# Shaping a minibinder against a deazaflavin-dependent oxidoreductase

We begin with a 70-residue minibinder that rests three helices and a trailing loop against its target, a nitroreductase family deazaflavin-dependent oxidoreductase from Streptomycetaceae. Every structure and effect here comes from a computer prediction of the complex, not from measurement.

Here is the target: MSERLQRNQLVIDEFRSAGGVVGGDFAGTPLLLLTTTGARTGEQHTMPLLYLKDGERLVVFGANGGREHHPGWYHNLLADPSALVEIGKGSFKVTAAATEGEERARLWAQQLPLTPYFADFATRAGSRIIPVVVLTRSDV

And here is the starting design: HDYYYEDEEFFNDEYYSFEDIEEAYQRAIKRGFADQFYDKTIQLYRSGRITKRQLYYFLIHFGYEPPNLQ

This is the structural model for those sequences.
């Protein structure tokens, strides 16, 4: 077991022990756990992420604070789009796909009123297009 | 009574809230100081001025990769 699998462990432990609810300043925040396969190491990495619900699909955003580099979990998904989602008390397998064109534009526009600072992130990212990633359940 | 236990509560009640950090960060990114604010937030954690939970709220809320802190 890698020491790196313990990143965000405080939030992950609370999420799991409370059935997908994280209290305090996270209360009411739409949070999931995404477990990806490390592109370099093959190790599992679990990351708590904000998400948007789009019908039966879940949407996550590779914001990385608007920095010019994609987050590691996105690079992991490019190498292996299979992932595990924990949301609420459930967990299920998903296939990740980055969106483009009109679908990306629609999902971005849907999220922007909820997190207006994403506009500032897009500017800060420069030439990097912040990924808008759809997670589709694959074990059904 | 355990006064060491209350240091976190004093910090949360008296010095910083997550809303204060969120508002300050949004001002910083609009002004082009996002990296400086990020570094300051790490320094506040390392100096004990904010808790580990407050740091990870900031990181997760703004979608940052968690740094290797130790």
């Amino acid at each position: 077991m890698s020491e790196r699998l313990q990143r965000n462990q405080l939030v992950i432990d609370e999420f799991r022990s409370a059935g997908g609810v994280v209290g305090g300043d996270f209360a009411g925040t739409p949070l999931l756990l995404l477990t990806t396969t490390g592109a370099r190491t093959g190790e599992q990495h679990t990351m708590p992420l904000l998400y948007l619900k789009d019908g039966e699909r879940l949407v996550v955003f590779g914001a990385n604070g608007g920095r010019e580099h994609h987050p590691g979990w996105y690079h992991n998904l490019l190498a292996d789009p299979s992932a595990l989602v924990e949301i609420g008390k459930g967990s299920f397998k998903v296939t990740a796909a980055a969106t483009e064109g009109e679908e990306r534009a629609r999902l971005w526009a849907q999220q922007l009123p909820l997190t207006p600072y994403f506009a500032d992130f897009a500017t800060r990212a420069g030439s990097r297009i912040i990924p808008v990633v759809v997670l589709t359940r694959s074990d059904v | 009574h355990d006064y060491y236990y209350e240091d976190e509560e004093f910090f949360n009640d008296e010095y910083y809230s997550f809303e204060d950090i969120e508002e300050a960060y949004q001002r910083a990114i609009k002004r082009g100081f996002a990296d400086q604010f990020y570094d300051k937030t790490i320094q506040l954690y390392r100096s004990g001025r904010i808790t580990k939970r407050q740091l990870y709220y900031f990181l997760i809320h703004f979608g940052y990769e968690p740094p290797n802190l130790q």

The binder's first helix lies against target Y117, D120, F121 and R124. From the second, D35 forms salt bridges with target R67 and R124. The third sets I60 among target V11, F26 and P48, and then binder F62 and G63 pair backbone to backbone with target G65 and N64. This design is our first baseline, the best so far, against which each mutant is judged.

## 1. Y64R

With Y64R, we expect a far weaker binder. This loop tyrosine lies against target N64, G65 and R67, and with arginine no reliable complex emerges. A positive charge beside target R67 is a plausible cause, as is losing the ring.

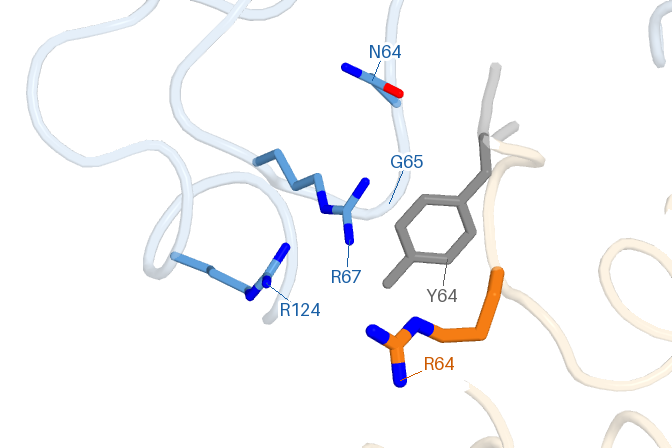
Y64R overlaid on the baseline pose, with the old side chain gray, the new one orange, and target N64, G65, R67 and R124 blue. Here and below, any dashes link polar atoms that lie close in one sampled model; the text goes by what most predictions agree on, which may be fewer bonds.

## 2. A34W

A34W is expected to be a weaker binder. The alanine, in the second helix, touches target R124, while the tryptophan mutant's placement is uncertain. There may be too little room for so large a ring.

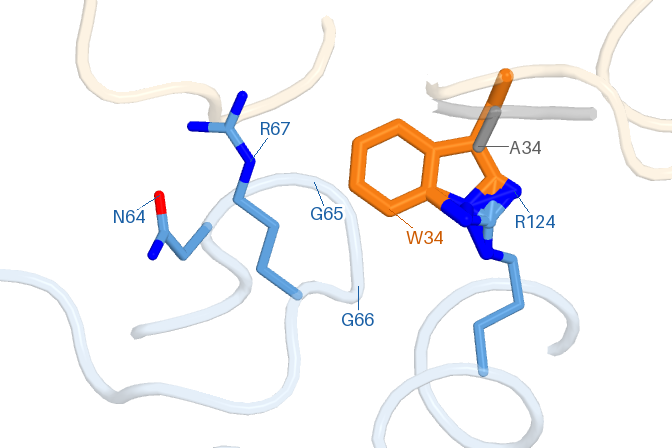
A34W with target N64, G65, R67 and R124.

## 3. Y57H

Y57H leaves predicted binding about the same. In the third helix, tyrosine touches target D25 and F26, whereas histidine reaches only D25. That F26 contact seems dispensable here, but with nothing gained, we keep tyrosine.

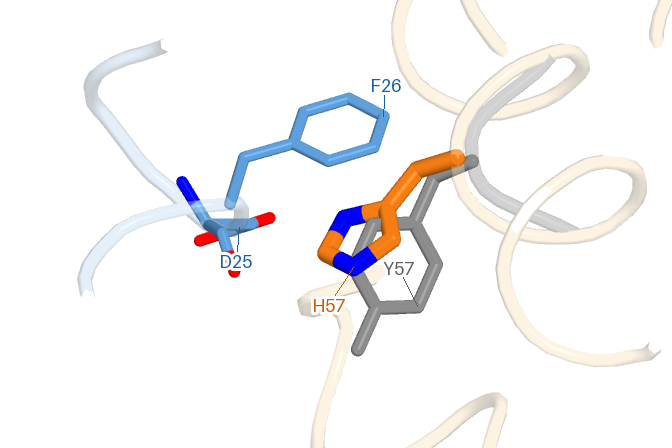
Y57H beside target D25 and F26.

## 4. I60L

The prediction for I60L is a much weaker binder. Isoleucine nestles among target V11, F26 and P48, and its isomer yields no convincing complex. Both are hydrophobic, so this patch probably selects for shape, including where the side chain branches.

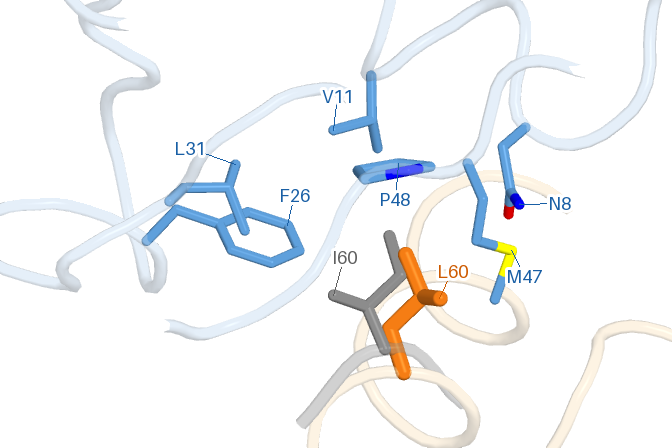
I60L on the baseline pose, with target V11, F26 and P48.

## 5. D35E and E65D

Together, D35E and E65D are expected to make a far weaker binder. Binder D35 bridges target R67 and R124, while binder E65 touches target P71 and hydrogen-bonds with N64 and G72. Both charges survive, yet the mutant cannot be placed reliably. Side-chain length likely matters, though we cannot say at which position.

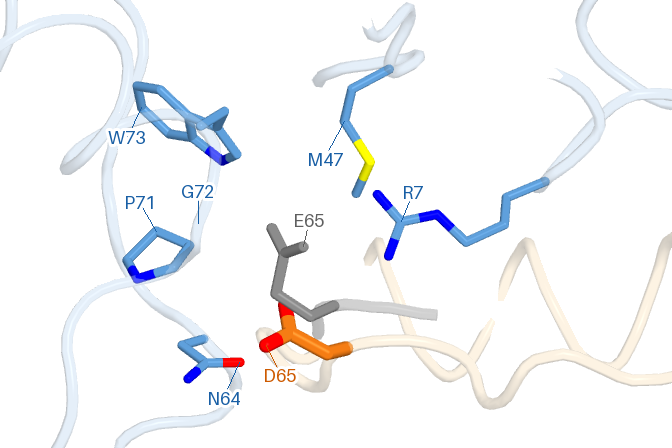
E65D on the baseline pose, with target N64, P71 and G72.

## 6. E65V

E65V is predicted to be a much weaker binder, with no dependable docked structure. A valine side chain cannot replace glutamate's hydrogen bond to the backbone of target G72, which suggests that the binder's loop relies on this polar anchor.

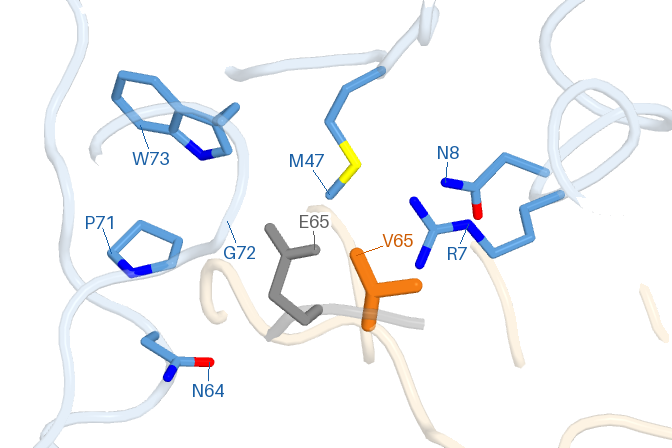
E65V on the baseline pose, near target P71, G72 and W73.

## 7. I29L

With I29L, we expect a stronger binder. In the first helix, leucine keeps isoleucine's contacts with target D120 and F121 but drops R124. Elsewhere, binder F18 and Y57 gain hydrogen bonds to target D25 and G23, respectively, and binder E19 no longer sits near the like-charged D25. A small resettling may explain the gain. L29 joins the baseline.

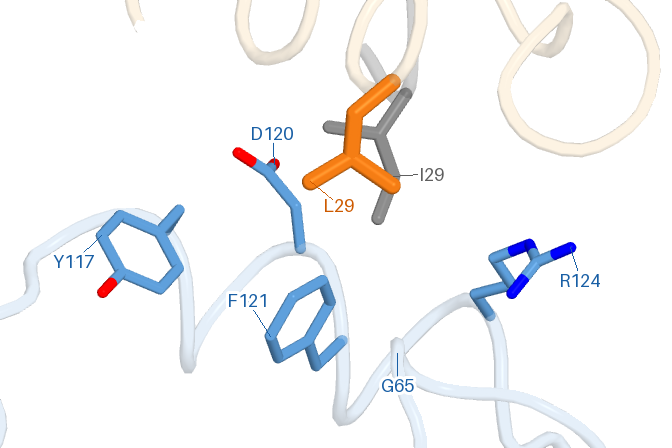
I29L with target D120, F121 and R124.

## 8. Y56E

Y56E is expected to be a far weaker binder. This third-helix tyrosine covers target N8, L10 and V11, and with glutamate the binding arrangement becomes unclear. In this setting, the charged group apparently cannot make up for the ring's packing.

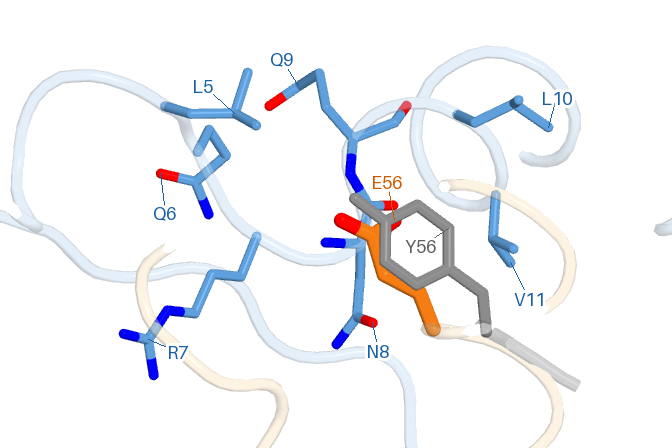
Y56E on the baseline pose, with target N8, L10 and V11.

## 9. H61F

For H61F, the prediction is a weaker binder. Phenylalanine, late in the third helix, keeps the backbone hydrogen bond to target Y117 and adds packing against target T29 and L50, but loses histidine's side-chain bond to Y117. Among other shifts, binder F18 leaves target D25 and binder L29 leaves target F121. The new packing seems not to repay these losses.

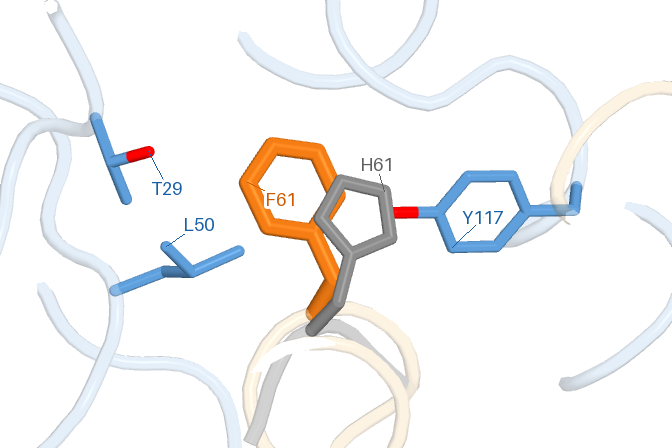
H61F among target T29, L50 and Y117.

## 10. L29K

L29K gives what we expect to be a much weaker binder. Leucine rests on target D120 and F121, while the lysine mutant finds no clear position. Although D120 offers an opposite charge, hydrophobic contact with F121 probably matters more.

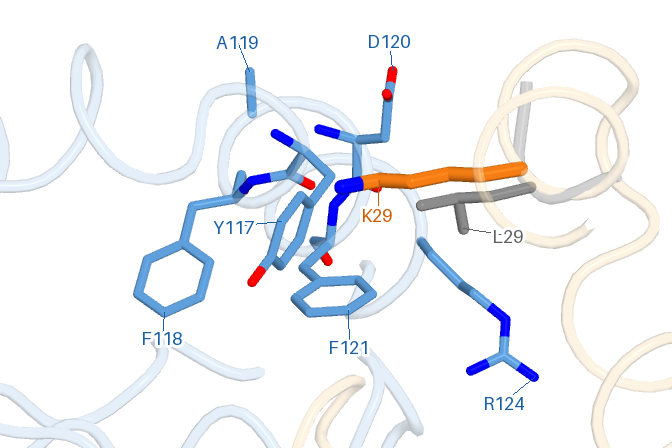
L29K on the baseline pose, with target D120, F121 and R124.

## 11. P66I

P66I is expected to bind about as well as the baseline. The loop proline touches target R7 and M47; isoleucine touches R7 and N8, and its backbone hydrogen-bonds to R7. Binder Y56 also gains a bond to R7, while it and I60 lose contact with N8. These trades seem to cancel, and proline stays.

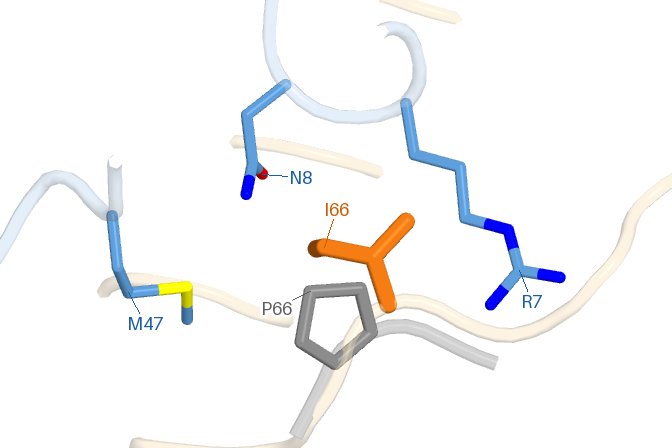
P66I with target R7, N8 and M47.

## 12. Y64W and N68F

Combine Y64W with N68F, and we expect a far weaker binder. Binder Y64 lies along target N64, G65 and R67, whereas binder N68 has no consistent partner. The enlarged loop yields no trustworthy complex. Bulk may be the trouble, but either change could be responsible.

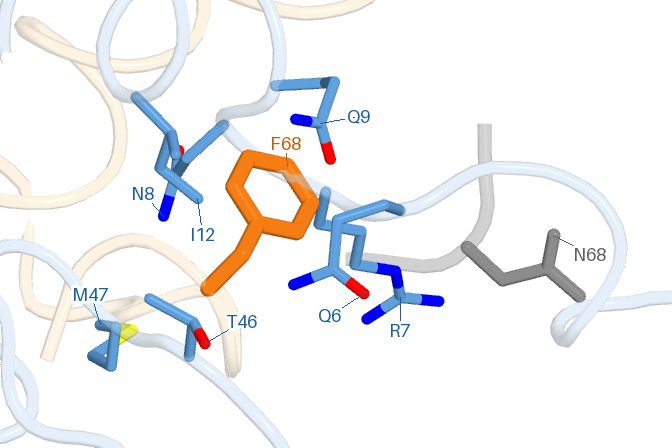
N68F on the baseline pose, near target R7, N8 and M47.

## 13. N68V

N68V alone is predicted to be a much weaker binder. The asparagine makes no lasting target contact, yet replacing it leaves the docking uncertain, so contacts do not explain this result. Perhaps asparagine supports the shape of the binder's loop.

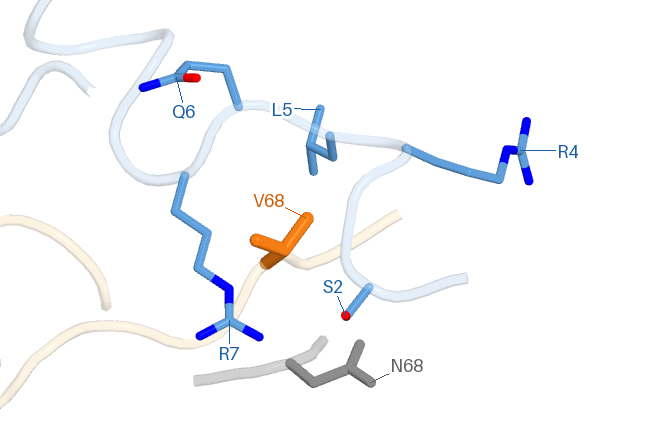
N68V on the baseline pose, near target R4, Q6 and R7.

## 14. Q26L

Q26L is expected to be a stronger binder. Both side chains reach from the first helix to target Y117, but leucine plausibly offers that ring a better nonpolar partner. Binder K30 also gains packing against target D120, while binder E65 loses its contact with target P71. We carry L26 forward alongside L29.

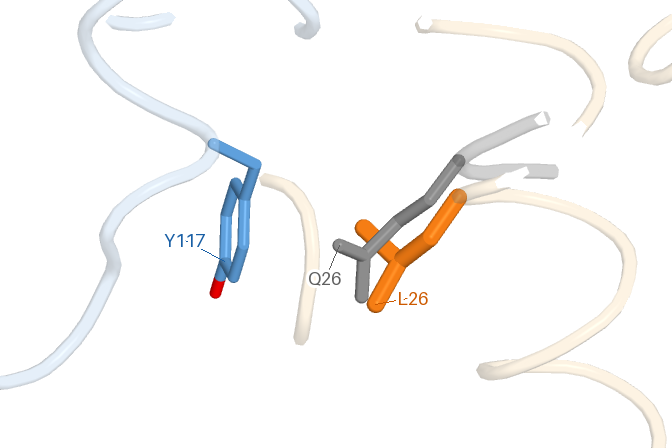
Q26L beside target Y117.

## 15. Y56E

On the updated baseline, Y56E is predicted to be a far weaker binder. The tyrosine now only grazes target R7, N8 and V11, yet glutamate still gives no reliable complex. Such light contacts hardly account for so large a loss.

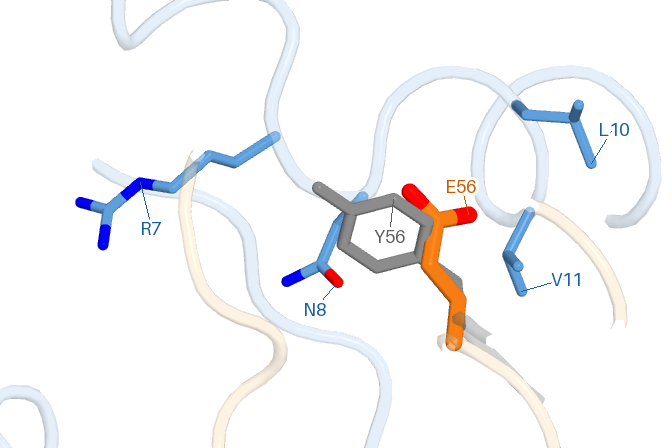
Y56E on the baseline pose, with target R7, N8, L10 and V11.

## 16. P66K

From P66K, we expect a much weaker binder. Proline here touches target R7, N8 and M47, with a backbone hydrogen bond to R7; with lysine, the placement is unresolved. Since isoleucine is tolerated on the previous baseline, positive charge near R7 is a likelier cause than losing proline's rigidity.

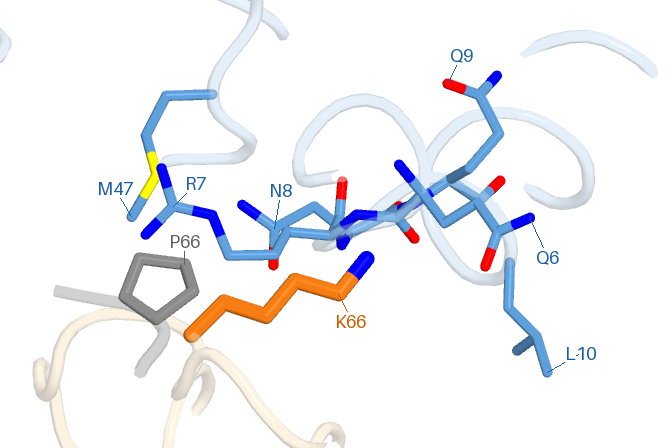
P66K on the baseline pose, with target R7, N8 and M47.

## 17. Y38W and Y64E

The pair Y38W and Y64E is expected to make a far weaker binder. Both tyrosines, from the second helix and the loop, lean on target R67, and the mutant has no well-defined fit. Glutamate might attract that arginine, but disturbed packing at either position could outweigh the attraction.

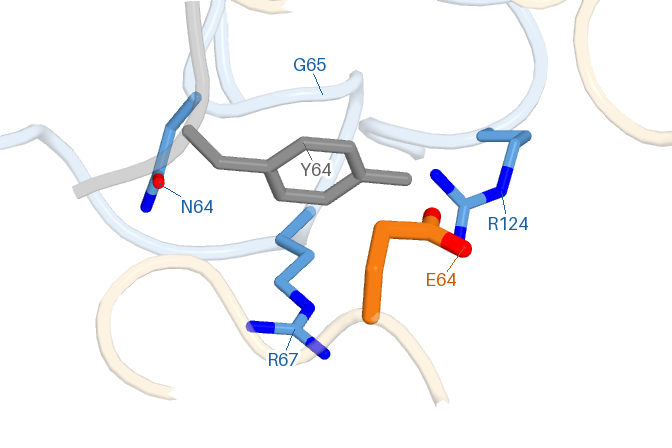
Y64E on the baseline pose, with target N64, G65 and R67.

## 18. F18E and Y64F

F18E with Y64F is predicted to be a much weaker binder. Binder F64 keeps the tyrosine's contacts with target N64, G65 and R67. In the first helix, E18 loses the backbone hydrogen bond to target D25 and brings a like charge beside it. Binder Y57 also loses hold of target V11 and E14. Repulsion is a reasonable suspect, though the missing tyrosine hydroxyl may matter too.

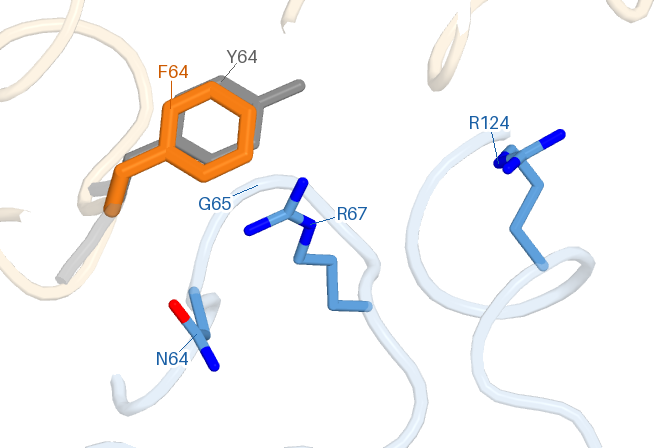
Y64F with target N64, G65, R67 and R124.

## 19. Y56E and Y57V

With Y56E and Y57V together, we expect a stronger binder. Where tyrosine only brushes the target, E56 packs against target N8 and L10 and hydrogen-bonds to the backbone of Q9, L10 and V11. These three begin a helix, where exposed amide groups suit a carboxylate. V57 keeps contact with target F26 and adds D25, giving up V11, V22 and a hydrogen bond to E14. Binder K52 gains contact with target L10, and binder H61 a backbone bond to target Y117.

Y56E alone fares badly on this same baseline, so its effect depends on its neighbor. Perhaps the smaller valine lets glutamate settle into place, though we never see Y57V alone. Both changes are kept.

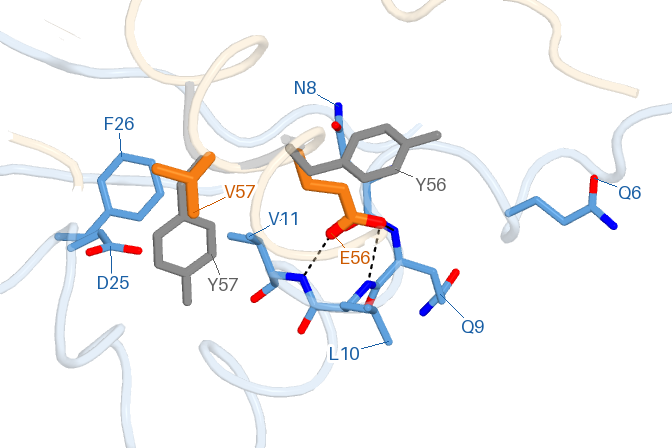
Y56E and Y57V with target Q9, L10, V11, D25 and F26.

## What this target wants

The best design carries Q26L, I29L, Y56E and Y57V. Its interface is predicted with confidence, and it is expected to be a far stronger binder than the starting design.

Here is its sequence: HDYYYEDEEFFNDEYYSFEDIEEAYLRALKRGFADQFYDKTIQLYRSGRITKRQLEVFLIHFGYEPPNLQ

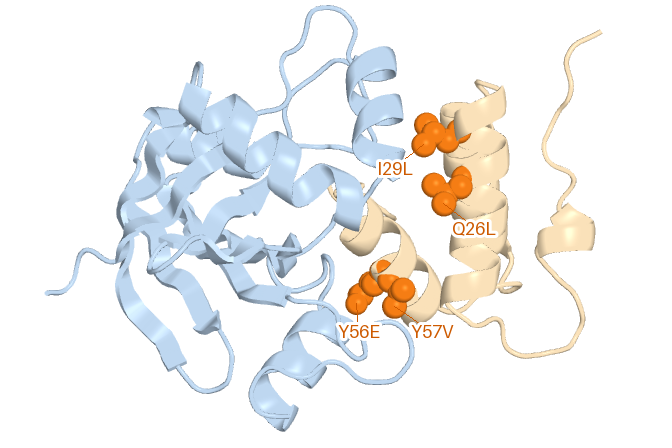
The whole final complex, with the target pale blue, the binder pale orange, and side chains that differ from the start as orange spheres.

The predictions favor leucines at binder positions 26 and 29, against target Y117 and F121, and isoleucine at 60, against target V11, F26 and P48. They favor glutamate at 56 to cap the target helix beginning at Q9, but only when paired, among these mutants, with valine at 57.

They also favor keeping binder D35, Y38 and Y64 around target R67, a small residue at 34, histidine at 61, glutamate at 65 to reach target G72, and asparagine at 68. There is some latitude at 57 and at 66, which accepts isoleucine.

Finally, the predictions argue against positive charge at binder positions 29, 64 and 66, and possibly against an acid at 18, facing target D25. Even a conservative change can be costly, and each side chain needs judging together with its neighbors.